Biochemist: This site on the TNase-like domain-containing protein from Brachyspira mixes greasy side chains with charged ones. How does a 92-residue minibinder shield the first kind from water while satisfying the second?

The target is: MKKLFIFLLIFNLAYSQTYKGEITNFELVRVRDGDTFVVNIKNIPAVFGEEIAIRIRGIDTPELDDSRKAIKDIAYKAKFELETLLYSSKKIVLYNLGRDKYFRVLASVKADDIDVGQYLIKKGLAKKYTGKKEW

The starting binder is: SSEDADDEADDKDSDNGPEDEANDTPEQKAQYKRIFEEGKAEFAAMIKEAKAEGASPAEIEPRKQLLALLFEDPFRQIRFYLRRKERRARRQ

A model of the two together, with the target as the first chain:
Amino acid sequence: MKKLFIFLLIFNLAYSQTYKGEITNFELVRVRDGDTFVVNIKNIPAVFGEEIAIRIRGIDTPELDDSRKAIKDIAYKAKFELETLLYSSKKIVLYNLGRDKYFRVLASVKADDIDVGQYLIKKGLAKKYTGKKEW
Amino acid sequence: SSEDADDEADDKDSDNGPEDEANDTPEQKAQYKRIFEEGKAEFAAMIKEAKAEGASPAEIEPRKQLLALLFEDPFRQIRFYLRRKERRARRQ
């Protein structure tokens, strides 16, 4: 009972603060599509940190099930490029964390000093996200 | 952005939505609460172990802040977790 009370108090204090840190201690589970990947965040309970979807802040990529073949092809290329970049990188940093209205975790992503969002835009595989679907 | 947000809400990669929350039974809510309390106890134990291994406040405080972000809506977060586990079990 005392430990549960102390945990609740500590947890409430954390709610009063904005997250300002970076996440580097995680396992890459899979890349879902060109702007979303899934991670296991280490050193927190699985119920809180297992298979957390990370949406890359500021970009939009096409849907993998787009009915237009040319757009669908871009979607798969974007997913492949994100997979290649993340799995080949020595250090991946998630920062500028937040949540959107769909309860997704948003993050800016740096892979070995590469801004992942800008990288995909430069390759023509993502567009700047302005609050609506760009493709 | 609200109309395009509806298109993104239809993204099949989302694990749940408002309809799922509205369908929670009292038994499910009780389950979510038990899992929440167990997760909090597990976190406290992890922090205790990390301190015993020499972790500094500078290493521990970011974990607490991250947990607060991830646990902004406790029951919704736990429902996501349970649905992922169920989905994974079906694939096995």

Structural biologist: We can compare each variant with its parent, the best design so far. Every structure and outcome here is a computed prediction, not a measurement.

Biochemist: Does the R87N variant hold on to the target more tightly?

Structural biologist: Seemingly not; its predicted grip stays similar. The pose shifts, but neither arginine nor asparagine at this helix 5 position makes steady contact with the target.

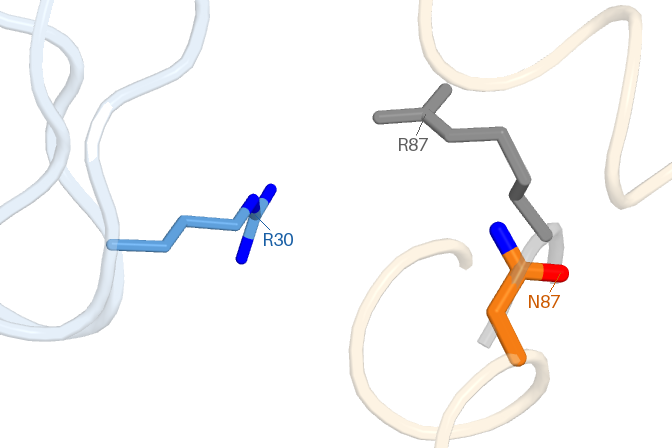
R87N near target Arg30, with the old side chain gray, the new one orange and target residues blue. Dashes in these pictures mark polar contacts in a single prediction; the text counts only contacts that most of the models share.

Biochemist: Will L69F let the binder engage more strongly?

Structural biologist: Yes, in the prediction, and this variant becomes the parent. In helix 4, Leu69 rests against target Leu97 and Gly98. Phenylalanine keeps both and, in a shifted pose, also lies against Tyr19, Arg99 and Val105. A backbone hydrogen bond to Arg99 goes, but the broader ring probably fills this surface better.

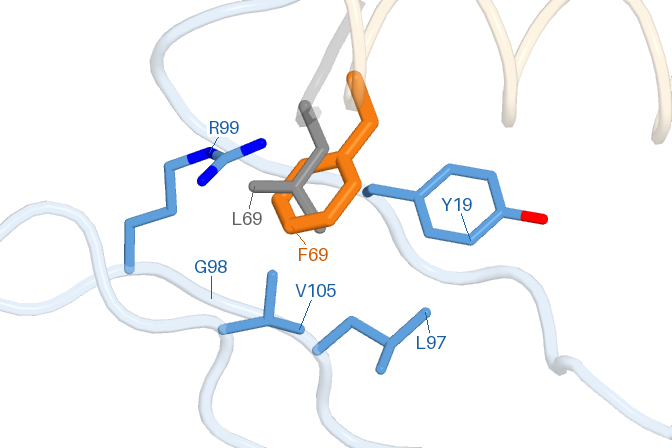
L69F with target Tyr19, Leu97, Gly98, Arg99 and Val105.

Biochemist: Would S14A strengthen the grip?

Structural biologist: No, modelled binding stays roughly where it is. This loop serine only grazes target Arg104, and alanine finds no steady partner.

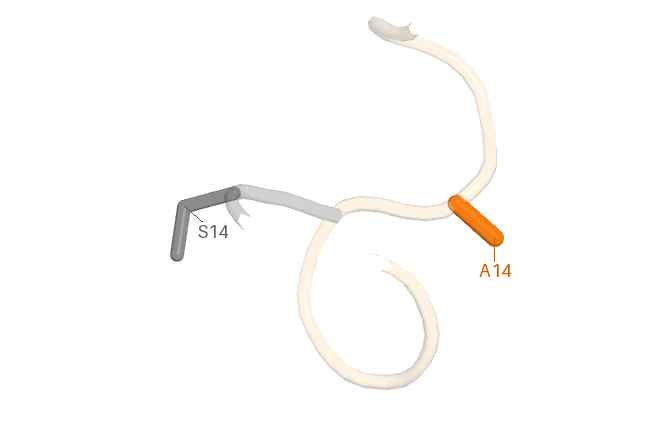
S14A, with the old binder laid onto the new pose.

Biochemist: Does E42W give better affinity than the parent has?

Structural biologist: No, about equal predicted affinity. Glu42 in helix 3 touches target Pro45, and tryptophan adds Asn43 and Ile44. However, binder Met46 loses Ile44 and Pro45 as the pose shifts, so the changes may cancel.

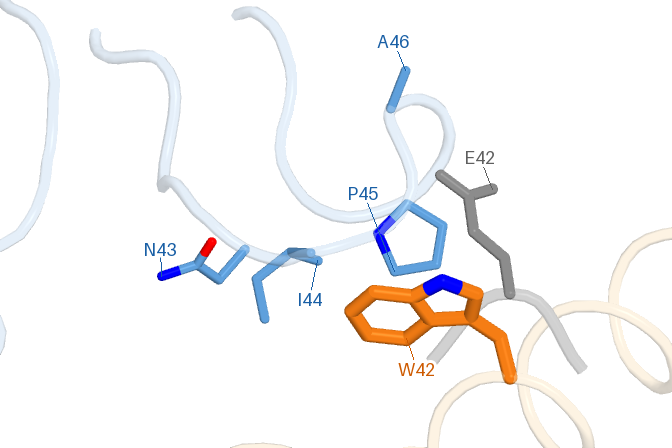
E42W with target Asn43, Ile44, Pro45 and Ala46.

Biochemist: Does the variant with G39A and L67F hold on more tightly?

Structural biologist: Seemingly yes; its computed grip tightens, making it the parent. Gly39 in helix 3 only skims target Pro45 and Phe48, whereas alanine settles against Phe48. In helix 4, Phe67 keeps leucine's contacts with target Ile44 and Phe48 and adds Pro45. Both plausibly improve the nonpolar fit, and alanine suits helices, but neither swap can be credited alone.

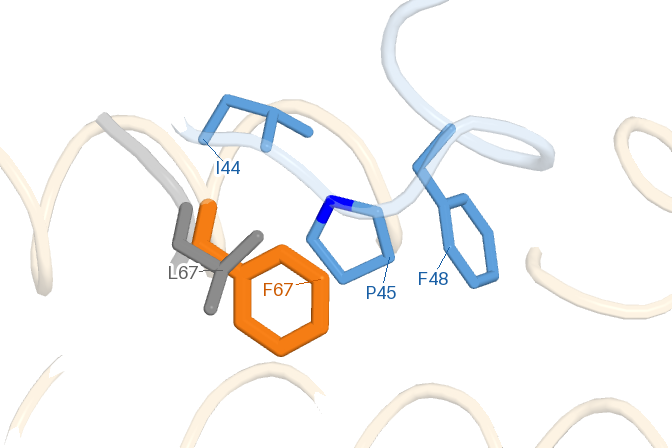
L67F with target Ile44, Pro45 and Phe48.

Biochemist: Will E72I with Y81I make it engage more strongly?

Structural biologist: No, less strongly, by prediction. Glu72 in helix 4 brushes target Arg99, while isoleucine reaches Ser16, Gln17 and Phe103. In helix 5, though, Ile81 hardly reaches target Val47, which tyrosine covers, and binder Gln77 loses its hydrogen bond there. Those losses may outweigh the gains.

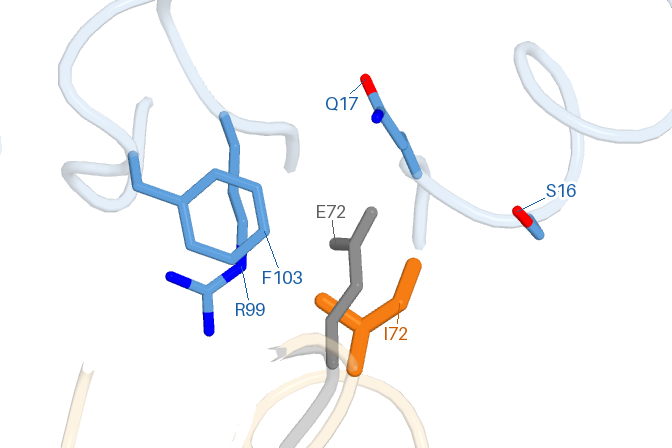
E72I with target Ser16, Gln17, Arg99 and Phe103.

Biochemist: Would D15A strengthen binding?

Structural biologist: No, predicted binding hardly moves. The loop aspartate touches target Tyr102 and Arg104. Alanine keeps only Tyr102, suggesting that the other contact is dispensable.

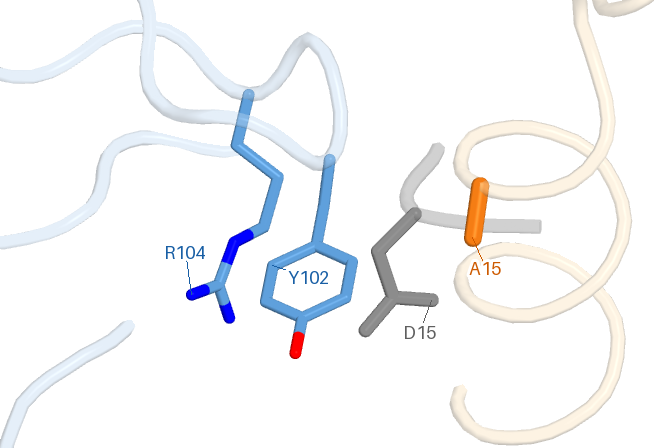
D15A with target Tyr102 and Arg104.

Biochemist: Does Q65L improve on the parent's affinity?

Structural biologist: No, expected affinity is about equal. Glutamine and leucine both lean on target Tyr19 from helix 4, and the greasier side chain apparently adds little.

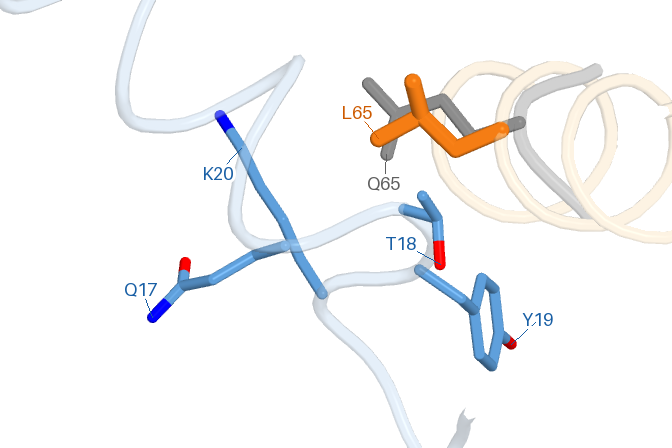
Q65L with target Gln17, Thr18, Tyr19 and Lys20.

Biochemist: Does the variant with F69L and R88E hold tighter?

Structural biologist: Seemingly not; its modelled grip loosens. Leu69 retains target Leu97 and Gly98 but gives up Tyr19, Arg99 and Val105. In helix 5, Arg88 forms a salt bridge with target Glu51, despite lying near Arg30; glutamate instead faces Glu51 with a like charge. Both swaps could hurt, though only position 69 has separate evidence.

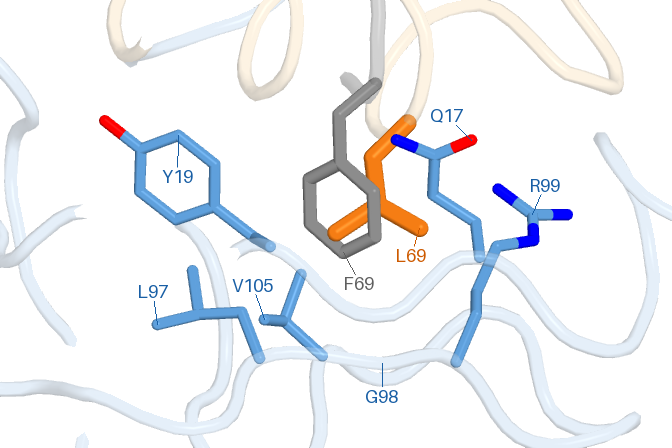
F69L with target Tyr19, Leu97, Gly98, Arg99 and Val105.

Biochemist: Will A39M let it engage more strongly?

Structural biologist: No, far less strongly in the prediction. Methionine keeps alanine's contact with target Phe48 and adds Val47, yet binder Gln77 loses its hydrogen bond to Val47, and binder Arg84 its salt bridge to Glu51. The longer side chain may crowd a space better suited to a methyl group.

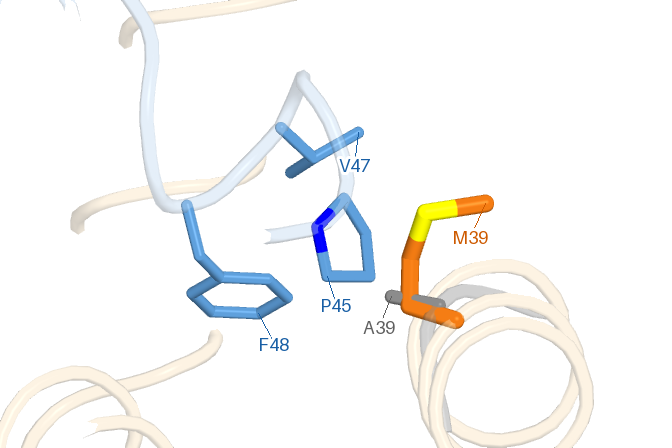
A39M with target Pro45, Val47 and Phe48.

Biochemist: Would F43Y with Q65L strengthen the grip?

Structural biologist: No, the pair weakens the predicted grip. Position 43 in helix 3 still meets target Pro45, and position 65 still meets Tyr19, but binder Leu66 and Phe67 lose target Ile44. Since Q65L alone changes little, suspicion falls on tyrosine's hydroxyl, perhaps awkward beside this nonpolar patch.

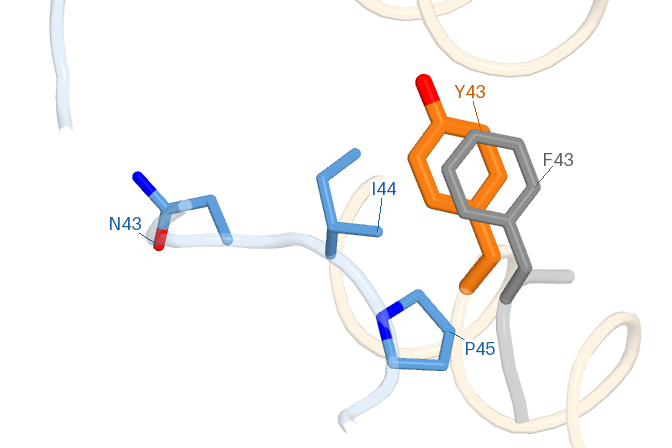
F43Y with target Asn43, Ile44 and Pro45.

Biochemist: Does Q77L give better affinity?

Structural biologist: No, poorer computed affinity. Gln77 in helix 5 touches target Phe48 and hydrogen-bonds to the backbone of Val47. Leucine keeps Phe48 and gains Phe103, but its side chain cannot make that bond, which probably matters more.

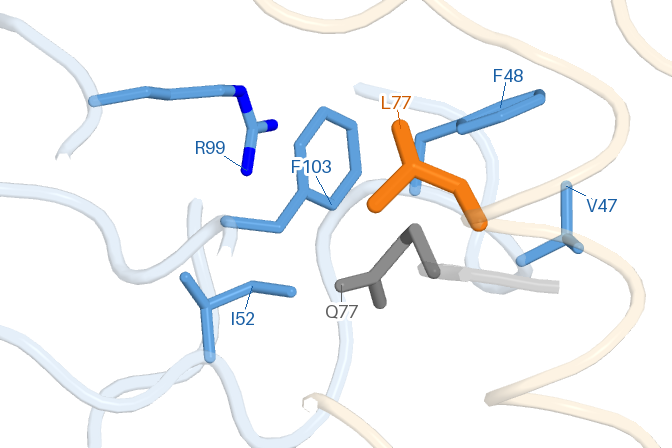
Q77L with target Val47, Phe48 and Phe103.

Biochemist: Does the E72D variant hold on more tightly?

Structural biologist: Seemingly not; the predicted grip stays similar. The shorter acid trades a glancing contact with target Arg99 for an equally faint one with Ser16.

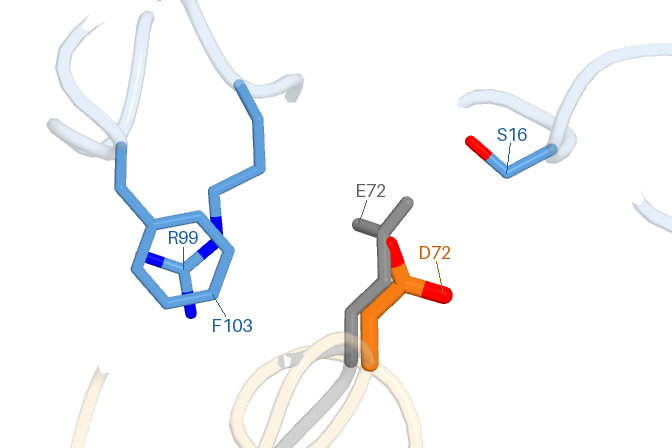
E72D with target Ser16, Arg99 and Phe103.

Biochemist: Will D73S make the binder engage more strongly?

Structural biologist: No, about as strongly, as modelled. Aspartate and serine both sit against target Phe103 from a loop, so the charge seems unnecessary.

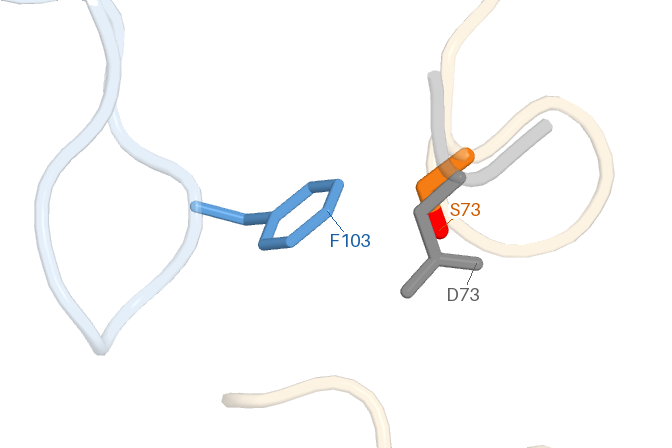
D73S with target Phe103.

Biochemist: Would F43Q with Y81S strengthen binding?

Structural biologist: No, predicted binding weakens. Gln43 still touches target Pro45, but Ser81 scarcely reaches Val47. The pose shifts, and binder Phe67 loses target Phe48. Replacing two rings with polar groups probably leaves this greasy stretch poorly covered, though each swap's share is unclear.

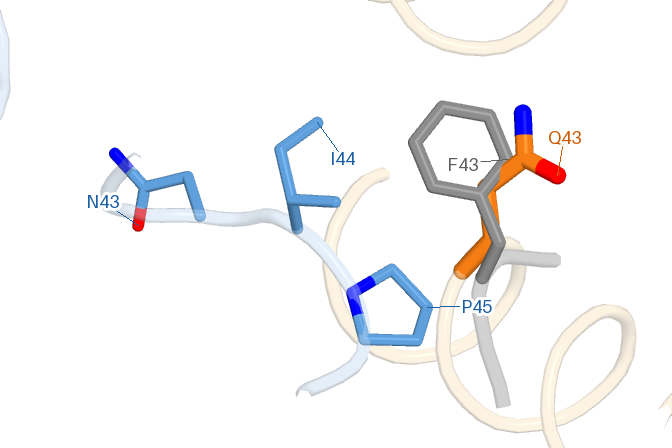
F43Q with target Asn43, Ile44 and Pro45.

Biochemist: Does R76K with Q77S give better affinity than the parent has?

Structural biologist: No, poorer expected affinity. In helix 5, Lys76 touches target Phe103 just as arginine does. Ser77 keeps target Phe48 but lacks the bond to Val47. That echoes Q77L, although the lysine may also contribute.

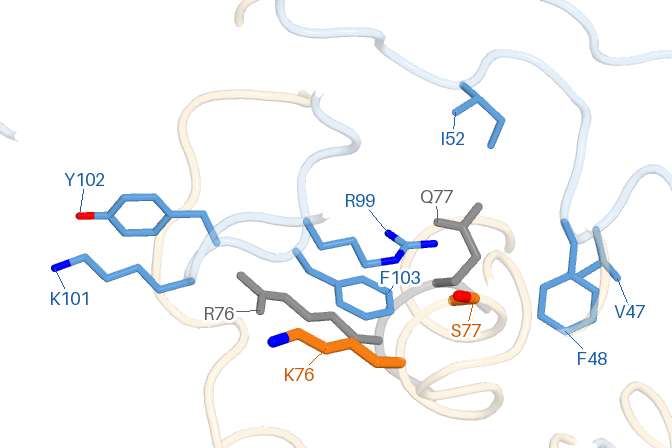
Q77S and R76K with target Val47, Phe48, Lys101 and Phe103.

Biochemist: Does the P62R variant hold on more tightly?

Structural biologist: Seemingly yes; its predicted grip tightens, and it becomes the parent. Both residues merely graze target Tyr19, so the contacts don't explain it. Replacing proline might steady helix 4, but that is conjecture.

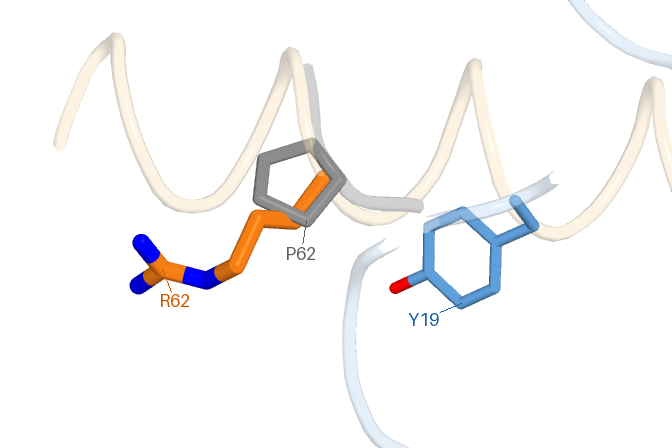
P62R with target Tyr19.

Biochemist: Which design comes out best overall?

Structural biologist: The one carrying G39A, P62R, L67F and L69F. It is predicted to bind far better than the start, with a confidently modelled interface.

Its sequence is: SSEDADDEADDKDSDNGPEDEANDTPEQKAQYKRIFEEAKAEFAAMIKEAKAEGASPAEIERRKQLFAFLFEDPFRQIRFYLRRKERRARRQ

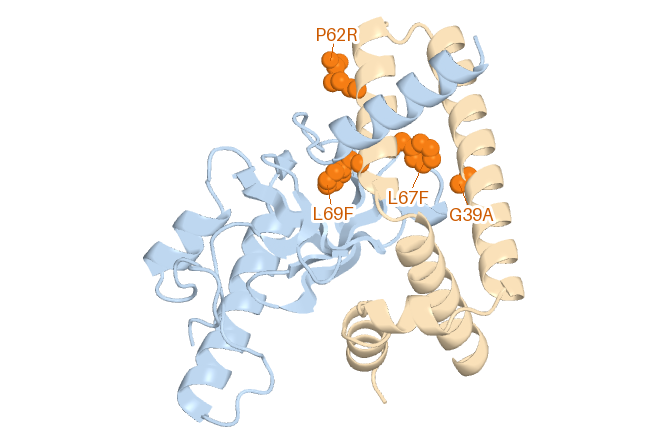
The final complex, with the target pale blue, the binder pale orange and side chains that differ from the start as orange spheres.

Biochemist: So what does this target want from a binder?

Structural biologist: The predictions favor two phenylalanines on helix 4: Phe69 spanning target Tyr19, Leu97 to Arg99 and Val105, and Phe67 against target Ile44, Pro45 and Phe48, in combination with a small alanine at binder position 39. They favor keeping binder Phe43 on target Pro45 and binder Tyr81 on target Val47, though that evidence comes from paired swaps. Position 77 does best with glutamine, which can hydrogen-bond to the target backbone, and position 62 prefers arginine to proline.

Around that core, the final model pairs binder Asp7 and Asp11 with target arginines, and binder Arg84, Lys85 and Arg88 with target glutamates. The predictions argue against bulk at 39, leucine at 69 or 77 and, less certainly, polar groups at 43 or an acid at 88. Extra nonpolar contact seems to bring little when it displaces a neighbor or costs a hydrogen bond.